Scientist: The target is an HTH arsR-type domain-containing protein: MVRDLADDAPELQDVLDALDDPACRRIIMELRDPMTARELADATDIPLSTLYRKLDMLSEASLVDERTEIREDGHHTSRYRITVESVNISLTDDREFDVSIDRPPETTDERLERLWTEVRKET

The starting binder is a nanobody, numbered sequentially along its chain: QVQLQESGGGLVQAGGSLRLSCAASGRRPDFGKMGWFRQAPGKEREFVATVRFPYNITVYADFVKGRFTLSRDNAKNMVYLQMNSLKPEDTAVYYCGAKRMRGGGLSENYYLYWGQGTQVTVSS

The two are predicted to dock like this:
């Protein structure tokens, strides 16, 4: 079972708000590989509480997502990754703005992790 | 666009119980974290309880621990707050909040979506 993030397109205002925010842009530029919030805070010099709010902005814009892992000690750790290659904004025939996100190709590991998470939700 | 709708509020005698419900609908209703907050007249909105998905990890404010239980119905996109042993001090408008990601703190300013609230009144 595969879910395509393109089916969950963000609102234009959420994308504009995220991209207008300097901290959000800094986070995007730092996310070459999946990182924890603490790793991102260290890399960007953004306080951790502020960083979480920016990550939520980026998630509403469909620019970042979150993967949660259970560690051996039972605690949960989240990693964040980029979900965008490009953002397209266009004006439709009905004179409404439309936004779409082109995503990077999903890796095999990412696909398996998503499917595993879906199985857990159903139990 | 996300919609949250609270229900289950009302008038109850001290020591009584109420069950609040929060229904999530609309676009992308899967959230990483949902919570209950309350606001008494003249006071700031305060944290009551949260749940983080998918493993339903719950956290309660100290003042309600043991009396309130947060639960979830995955099939209906519903979150519930069972409130027992209610006190007059619990009188407030109760709000359901939600955010996309499970990370972040407990305070209201981490939440992006809110319902309209449901009134809970506990008489002595």
């Amino acid at each position: 079972m595969v879910r395509d993030l393109a089916d969950d397109a963000p609102e234009l205002q959420d994308v504009l708000d995220a991209l207008d925010d300097p901290a959000c842009r800094r986070i995007i530029m730092e996310l070459r590989d999946p990182m924890t919030a603490r790793e991102l805070a260290d890399a960007t010099d953004i306080p951790l509480s502020t960083l979480y709010r920016k990550l939520d902005m980026l998630s509403e814009a469909s620019l970042v997502d979150e993967r949660t892992e259970i560690r051996e000690d039972g605690h949960h750790t989240s990693r964040y990754r980029i979900t965008v290659e490009s953002v397209n904004i266009s004006l439709t025939d009905d004179r409404e703005f439309d936004v779409s996100i082109d995503r990077p190709p999903e890796t095999t590991d990412e696909r398996l992790e998503r499917l595993w998470t879906e199985v857990r939700k159903e139990t | 666009q996300v919609q949250l709708q609270e229900s289950g509020g009302g008038l109850v005698q001290a020591g009584g119980s109420l069950r609040l419900s929060c229904a999530a609908s609309g676009r992308r209703p899967d959230f990483g974290k949902m919570g209950w907050f309350r606001q008494a007249p003249g006071k700031e909105r305060e944290f009551v309880a949260t749940v983080r998905f998918p493993y339903n990890i719950t956290v309660y404010a100290d003042f309600v621990k043991g009396r309130f239980t947060l639960s979830r119905d995955n099939a209906k996109n519903m979150v519930y707050l069972q409130m027992n042993s209610l006190k007059p001090e619990d009188t407030a408008v109760y709000y359901c909040g939600a955010k996309r990601m499970r990370g972040g703190g407990l305070s209201e300013n981490y939440y992006l979506y809110w319902g309209q609230g449901t009134q809970v009144t506990v008489s002595s």

All structures and binding outcomes here are computed, not measured.

Could Gly103→Phe, in the binder's CDR3, cost it some of its grip on the target?

Colleague: Yes, the predicted grip loosens. A flexible glycine gives way to a bulky ring, but neither version can be placed reliably on the target, so contacts cannot explain the loss.

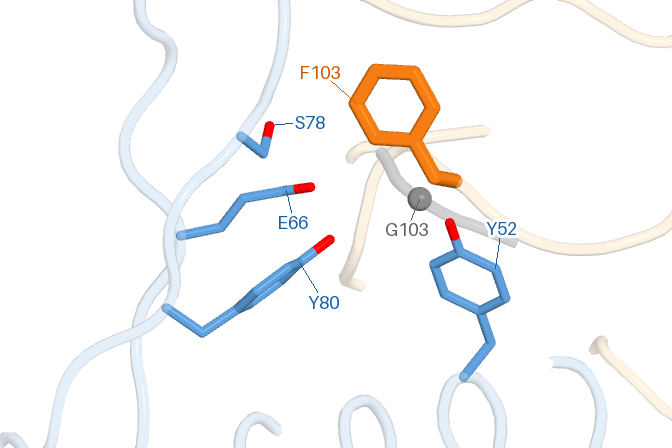
Binder Gly103→Phe is shown with target Tyr52, Glu66, Ser78 and Tyr80, with the old residue gray, the new one orange and the target's residues blue. Only one of the repeated predictions is pictured each time, with dashes for its possible hydrogen bonds; a bond that most other predictions lack is treated as absent in the text.

Scientist: Would the Arg100→Leu variant outcompete the incumbent, our starting design?

Colleague: No, it would be expected to lose. CDR3 trades a positive charge for a hydrophobic side chain, and the binding geometry remains uncertain.

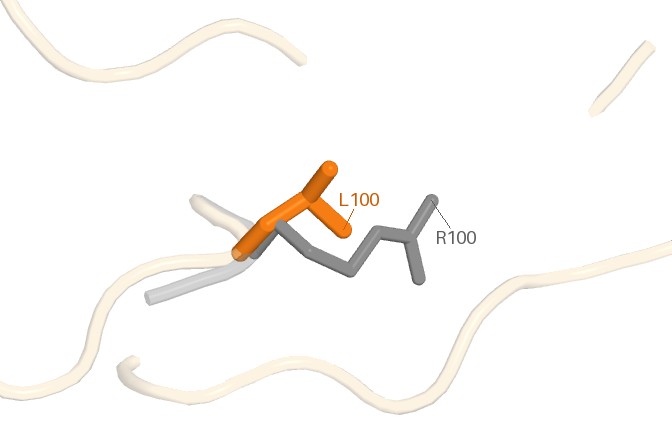
Binder Arg100→Leu is shown with the old binder laid onto the new pose.

Scientist: Does binding survive Arg102→Gly intact?

Colleague: No, predicted binding weakens. This removes a charge and probably makes CDR3 floppier, though there is no dependable pose to show whether either matters.

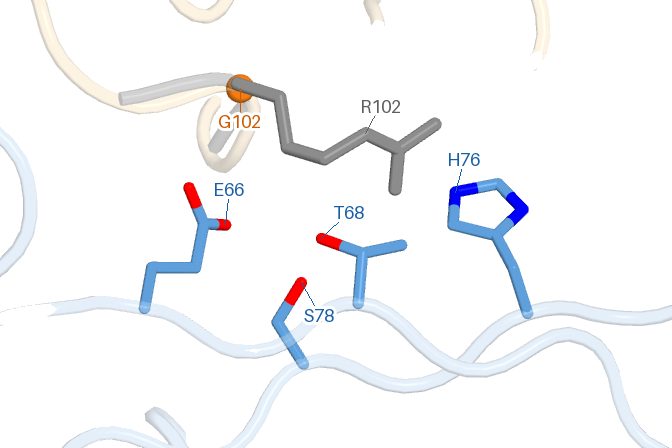
Binder Arg102→Gly is shown with target Glu66, Thr68, His76 and Ser78.

Scientist: True or false: a variant with Arg27→Tyr and Arg28→Glu in CDR1, plus Met101→Phe in CDR3, would outperform the incumbent.

Colleague: False, it is predicted to underperform. The binder becomes more aromatic and less positive, but its placement is unresolved and no single mutation can take the blame.

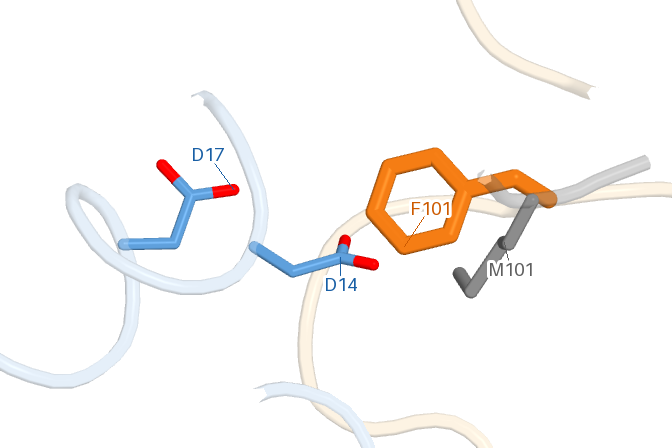
Binder Met101→Phe is shown with target Asp14 and Asp17, the old binder laid onto the new pose.

Scientist: Quick sanity check on Arg28→Glu alone: gain, loss, or wash?

Colleague: A predicted loss. Reversing this charge may be unwelcome against an acidic target, although there are no trustworthy contacts to confirm that.

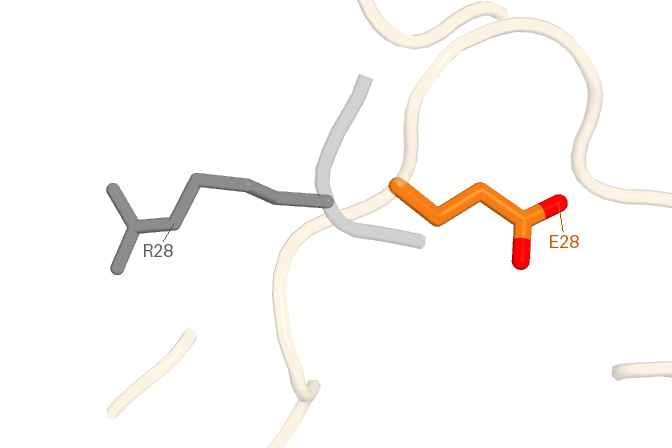
Binder Arg28→Glu is shown with the old binder laid onto the new pose.

Scientist: Could Tyr55→Gly, in CDR2, cost the binder some grip?

Colleague: No, the modelled grip tightens, and this variant becomes the incumbent. A credible pose now emerges, in which binder Gly55 only grazes target His76. Since glycine offers so little contact itself, the likely benefit is that removing the ring relieves an obstruction or lets the loop bend differently.

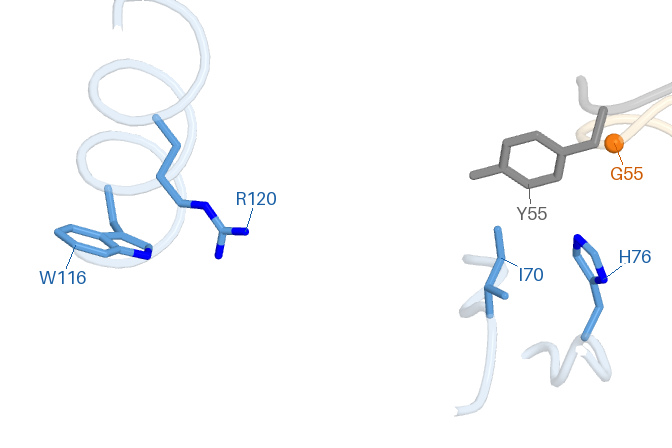
Binder Tyr55→Gly is shown with target Ile70, His76, Trp116 and Arg120.

Scientist: Would adding Tyr110→Phe in CDR3 let the binder outcompete this incumbent?

Colleague: Plausibly not; they are predicted to be evenly matched, so Tyr110 stays. Either ring rests against target Arg53. Phenylalanine also reaches target Ser49, and binder Arg27 picks up target Asp7, with no clear benefit. The hydroxyl seems dispensable in this setting.

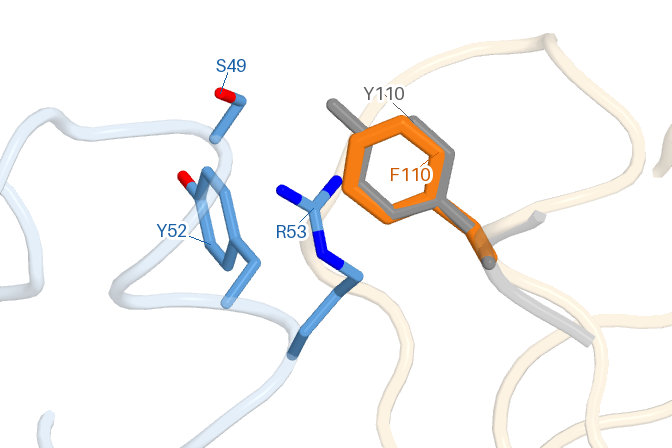
Binder Tyr110→Phe is shown with target Ser49, Tyr52 and Arg53.

Scientist: Does binding survive Lys99→Glu, Met101→Tyr and Gly104→Phe together in CDR3?

Colleague: No, it weakens sharply in the prediction, and the pose becomes uncertain. In the incumbent, Lys99 forms a salt bridge with target Asp56, Met101 nestles against a patch including target Leu55, Val64 and Tyr80, and Gly104 brushes target Tyr52. Charge repulsion and crowding are both plausible, but cannot be separated here.

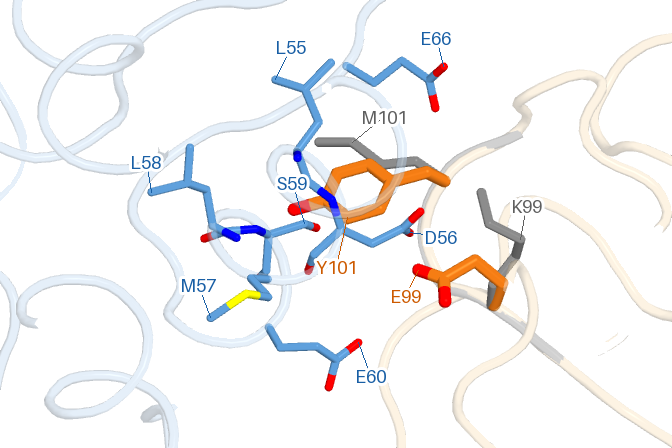
Binder Met101→Tyr and Lys99→Glu are overlaid on the earlier pose, near target Leu55, Asp56, Ser59 and Glu66.

Scientist: True or false: Arg100→Leu, now with Gly55 present, would beat the incumbent.

Colleague: False, it is predicted to fall far behind. Binder Arg100 makes a salt bridge to Glu60 on a target helix. Leucine cannot replace that pairing, which may be why the variant has no settled pose.

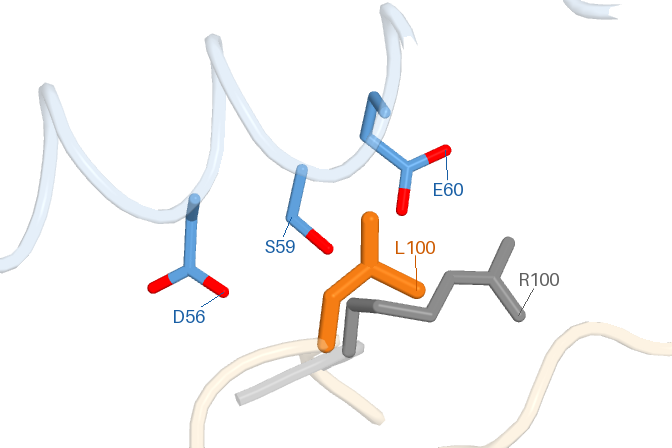
Binder Arg100→Leu is overlaid on the earlier pose, near target Asp56, Ser59 and Glu60.

Scientist: And Tyr113→Asn in CDR3: gain, loss, or wash?

Colleague: A large predicted loss. Binder Tyr113 both leans on target Glu60 and hydrogen-bonds to it, whereas the variant cannot be placed with confidence. Asparagine can form hydrogen bonds too, but probably lacks the reach and surface of the ring.

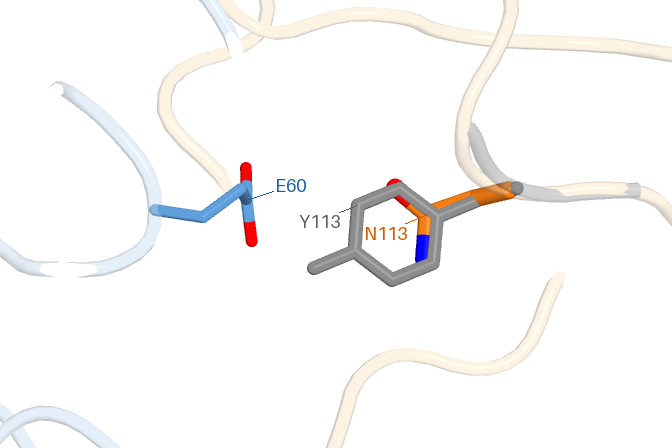
Binder Tyr113→Asn is overlaid on the earlier pose, near target Glu60.

Scientist: Could combining Gly103→Phe, Asn109→Asp and Leu112→Ser in CDR3 loosen the grip?

Colleague: No, the predicted grip tightens greatly, and all three carry forward. Binder Gly103 only skims target Tyr52, Glu66 and Tyr80, whereas Phe103 sits against Ser78 on a target strand. Binder position 109 goes from a faint touch on target Arg53 to a backbone hydrogen bond. Binder Leu112 lies against target Glu60, while Ser112 contacts and hydrogen-bonds to target Asp56, plausibly a better match for this acidic helix.

Elsewhere, binder Arg27 gains a hydrogen bond to the target's Glu60 backbone, binder Arg28 to target Ser59, and the binder's Arg100 backbone to target Asp56. Arg28 lets go of target Asp8 and Glu60, and binder Pro54 leaves target Thr68. No mutation earns the credit alone, though Phe103, unfavorable in the starting design, is evidently acceptable in this company.

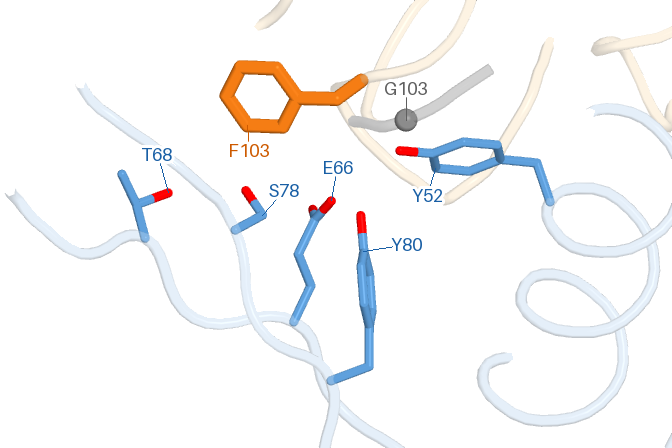
Binder Gly103→Phe is shown with target Tyr52, Glu66, Thr68, Ser78 and Tyr80.

Scientist: Would Asp109→Ser outcompete the new incumbent?

Colleague: No, it would be expected to lose badly. The backbone hydrogen bond to target Arg53 fades to a glancing contact, and binder Arg28 loses a hydrogen bond to target Ser59, although binder Phe103 gains packing against target Tyr52. Aspartate may help position the loop beside the positively charged arginine.

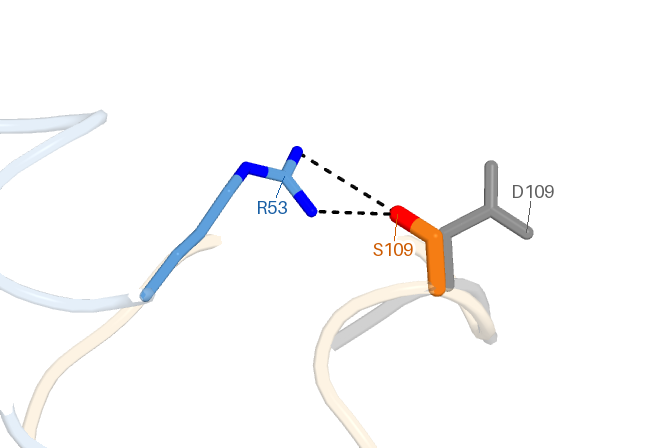
Binder Asp109→Ser is shown with target Arg53, the old binder laid onto the new pose.

Scientist: Does binding come through Arg100→His intact?

Colleague: No, modelled binding weakens. Histidine keeps the packing and backbone hydrogen bond with target Asp56, but loses target Ser59 and replaces the salt bridge to target Glu60 with a hydrogen bond. Binder Tyr113 also loses its bond to that glutamate. A shorter, mostly neutral side chain seems a poorer partner for this acidic patch.

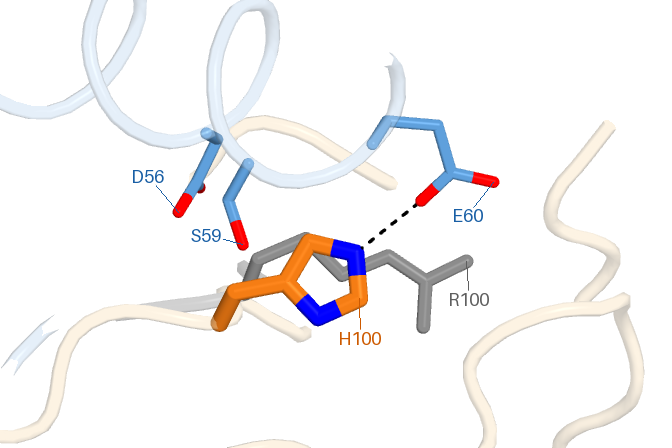
Binder Arg100→His is shown with target Asp56, Ser59 and Glu60.

Scientist: True or false: Glu108→Ala in CDR3 would outperform the incumbent.

Colleague: True, it is predicted to bind better, and it becomes the incumbent. Neither residue touches the target consistently, so contacts do not explain the gain. Removing a negative charge may ease longer-range repulsion from the acidic target.

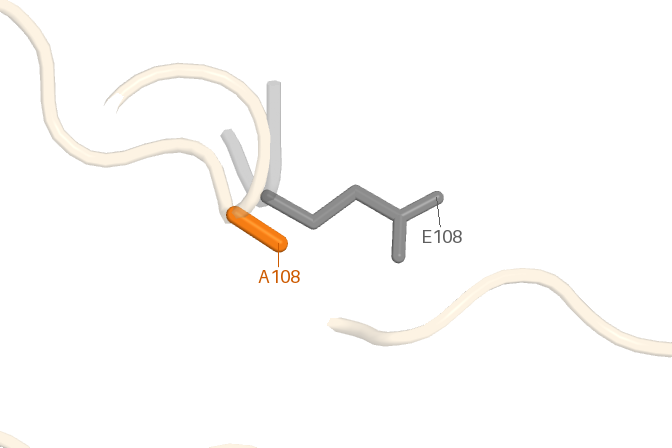
Binder Glu108→Ala is shown with no target residue close enough to draw.

Scientist: Quick check on Lys99→Ser, Tyr110→Phe and Ser112→Met together: gain, loss, or wash?

Colleague: A heavy predicted loss, leaving no reliable pose. In the incumbent, Lys99 just brushes target Tyr52 and Asp56, Tyr110 lies against target Leu48, Ser49 and Tyr52, and Ser112 hydrogen-bonds to target Asp56. The earlier tie for Tyr110→Phe casts suspicion on losing the lysine's charge or the serine's hydroxyl, but that tie comes from a different background.

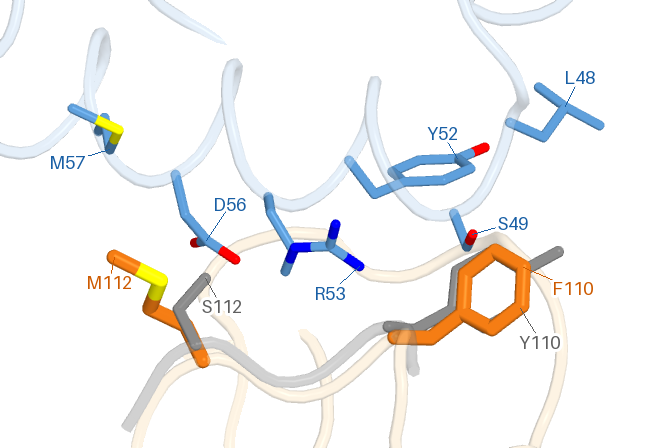
Binder Tyr110→Phe and Ser112→Met are shown with target Leu48, Ser49, Tyr52, Arg53, Asp56 and Met57.

Scientist: Could Arg27→Lys, Arg102→His and Gly104→Arg cost the binder some grip?

Colleague: Yes, the computed grip loosens drastically, and the placement becomes doubtful. Binder Arg27 hydrogen-bonds to the backbone of target Ala9 and Glu60 and rests on target Glu11. Binder Arg102 makes a salt bridge and backbone hydrogen bond with target Glu66, plus a hydrogen bond to target Thr68. The shorter replacements may not sustain those networks, and Arg104 may crowd target Tyr52.

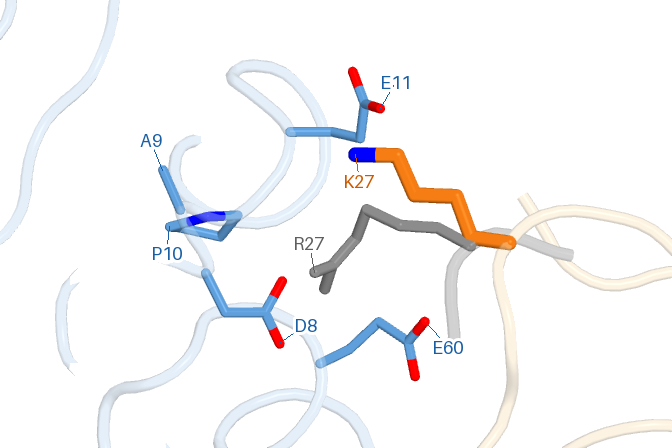
Binder Arg27→Lys is overlaid on the earlier pose, near target Asp8, Ala9, Pro10, Glu11 and Glu60.

Scientist: Would Gly104→Leu alone outcompete the incumbent?

Colleague: No, it is predicted to lose by a wide margin. Binder Gly104 makes only light contact with target Tyr52, yet leucine leaves the pose unresolved. The loop probably needs glycine's small size or backbone freedom, which also fits the losses in the variants carrying phenylalanine or arginine here.

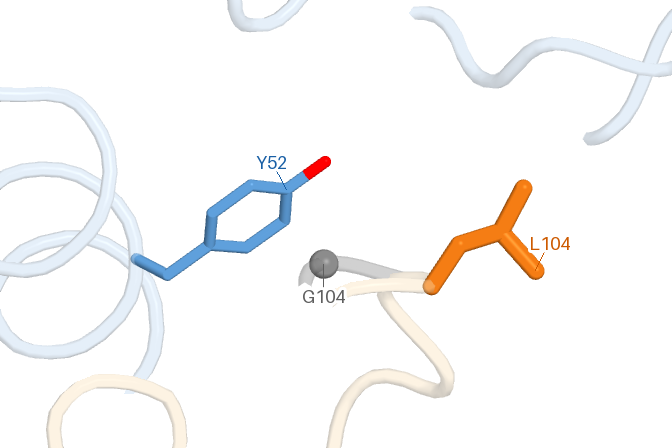
Binder Gly104→Leu is overlaid on the earlier pose, near target Tyr52.

Scientist: Does binding survive Arg100→His, Met101→Tyr and Ser112→Tyr intact?

Colleague: No, predicted binding weakens severely, with no convincing pose. In the incumbent, all three binder residues hydrogen-bond to target Asp56, Arg100 and Met101 through their backbones. Met101 also fits against target Tyr52, Leu55, Glu66 and Tyr80. His100 is already unfavorable alone, and the bulky tyrosines may add crowding.

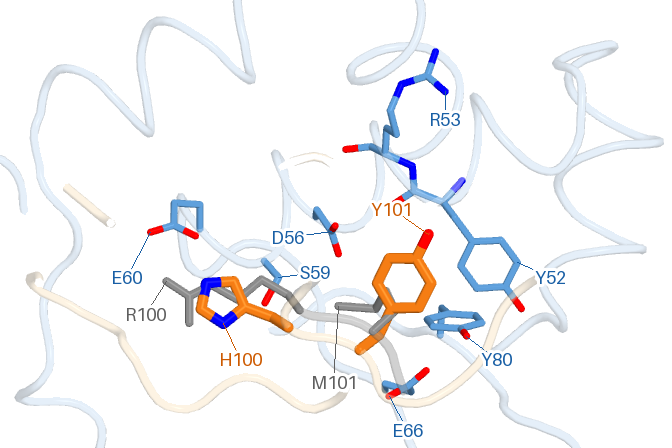
Binder Met101→Tyr and Arg100→His are overlaid on the earlier pose, near target Tyr52, Asp56, Glu60, Glu66 and Tyr80.

Scientist: Which design comes out best overall?

Colleague: The one carrying Tyr55→Gly, Gly103→Phe, Glu108→Ala, Asn109→Asp and Leu112→Ser. It has a confidently modelled interface and is predicted to bind far better than the start: QVQLQESGGGLVQAGGSLRLSCAASGRRPDFGKMGWFRQAPGKEREFVATVRFPGNITVYADFVKGRFTLSRDNAKNMVYLQMNSLKPEDTAVYYCGAKRMRFGGLSADYYSYWGQGTQVTVSS

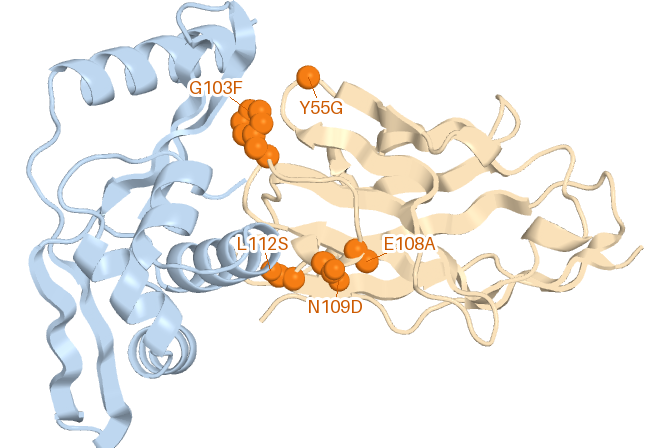
The final complex is shown with the target pale blue, the binder pale orange and the side chains that differ from the start as orange spheres.

Scientist: So what does this target want from a binder?

Colleague: The predictions favor positive charges and hydrogen-bond donors facing its acidic residues, mostly from CDR3. Binder Arg100 and Tyr113 engage target Glu60, binder Ser112 meets target Asp56, and binder Arg102 pairs with target Glu66. From CDR1, Arg27 and Arg28 add hydrogen bonds to the target's backbone. Beside target Arg53, aspartate is preferred to serine at binder position 109.

Packing comes from the binder's flexible Met101 against target Tyr52, Leu55 and Tyr80, its Phe103 against target Glu66, Thr68 and Ser78, and an aromatic ring at its position 110 against target Leu48, Ser49 and Tyr52. Support for Arg27, Met101, Phe103 and Ser112 rests on contacts and combined mutations, so their individual worth is less certain.

The predictions also favor small binder residues where there is little direct contact: glycine at 55 and 104, and alanine at 108. They argue against replacing the interface arginines, shortening Tyr113 or adding bulk at 104, and more tentatively against large side chains at 112 or aromatic rings at 101.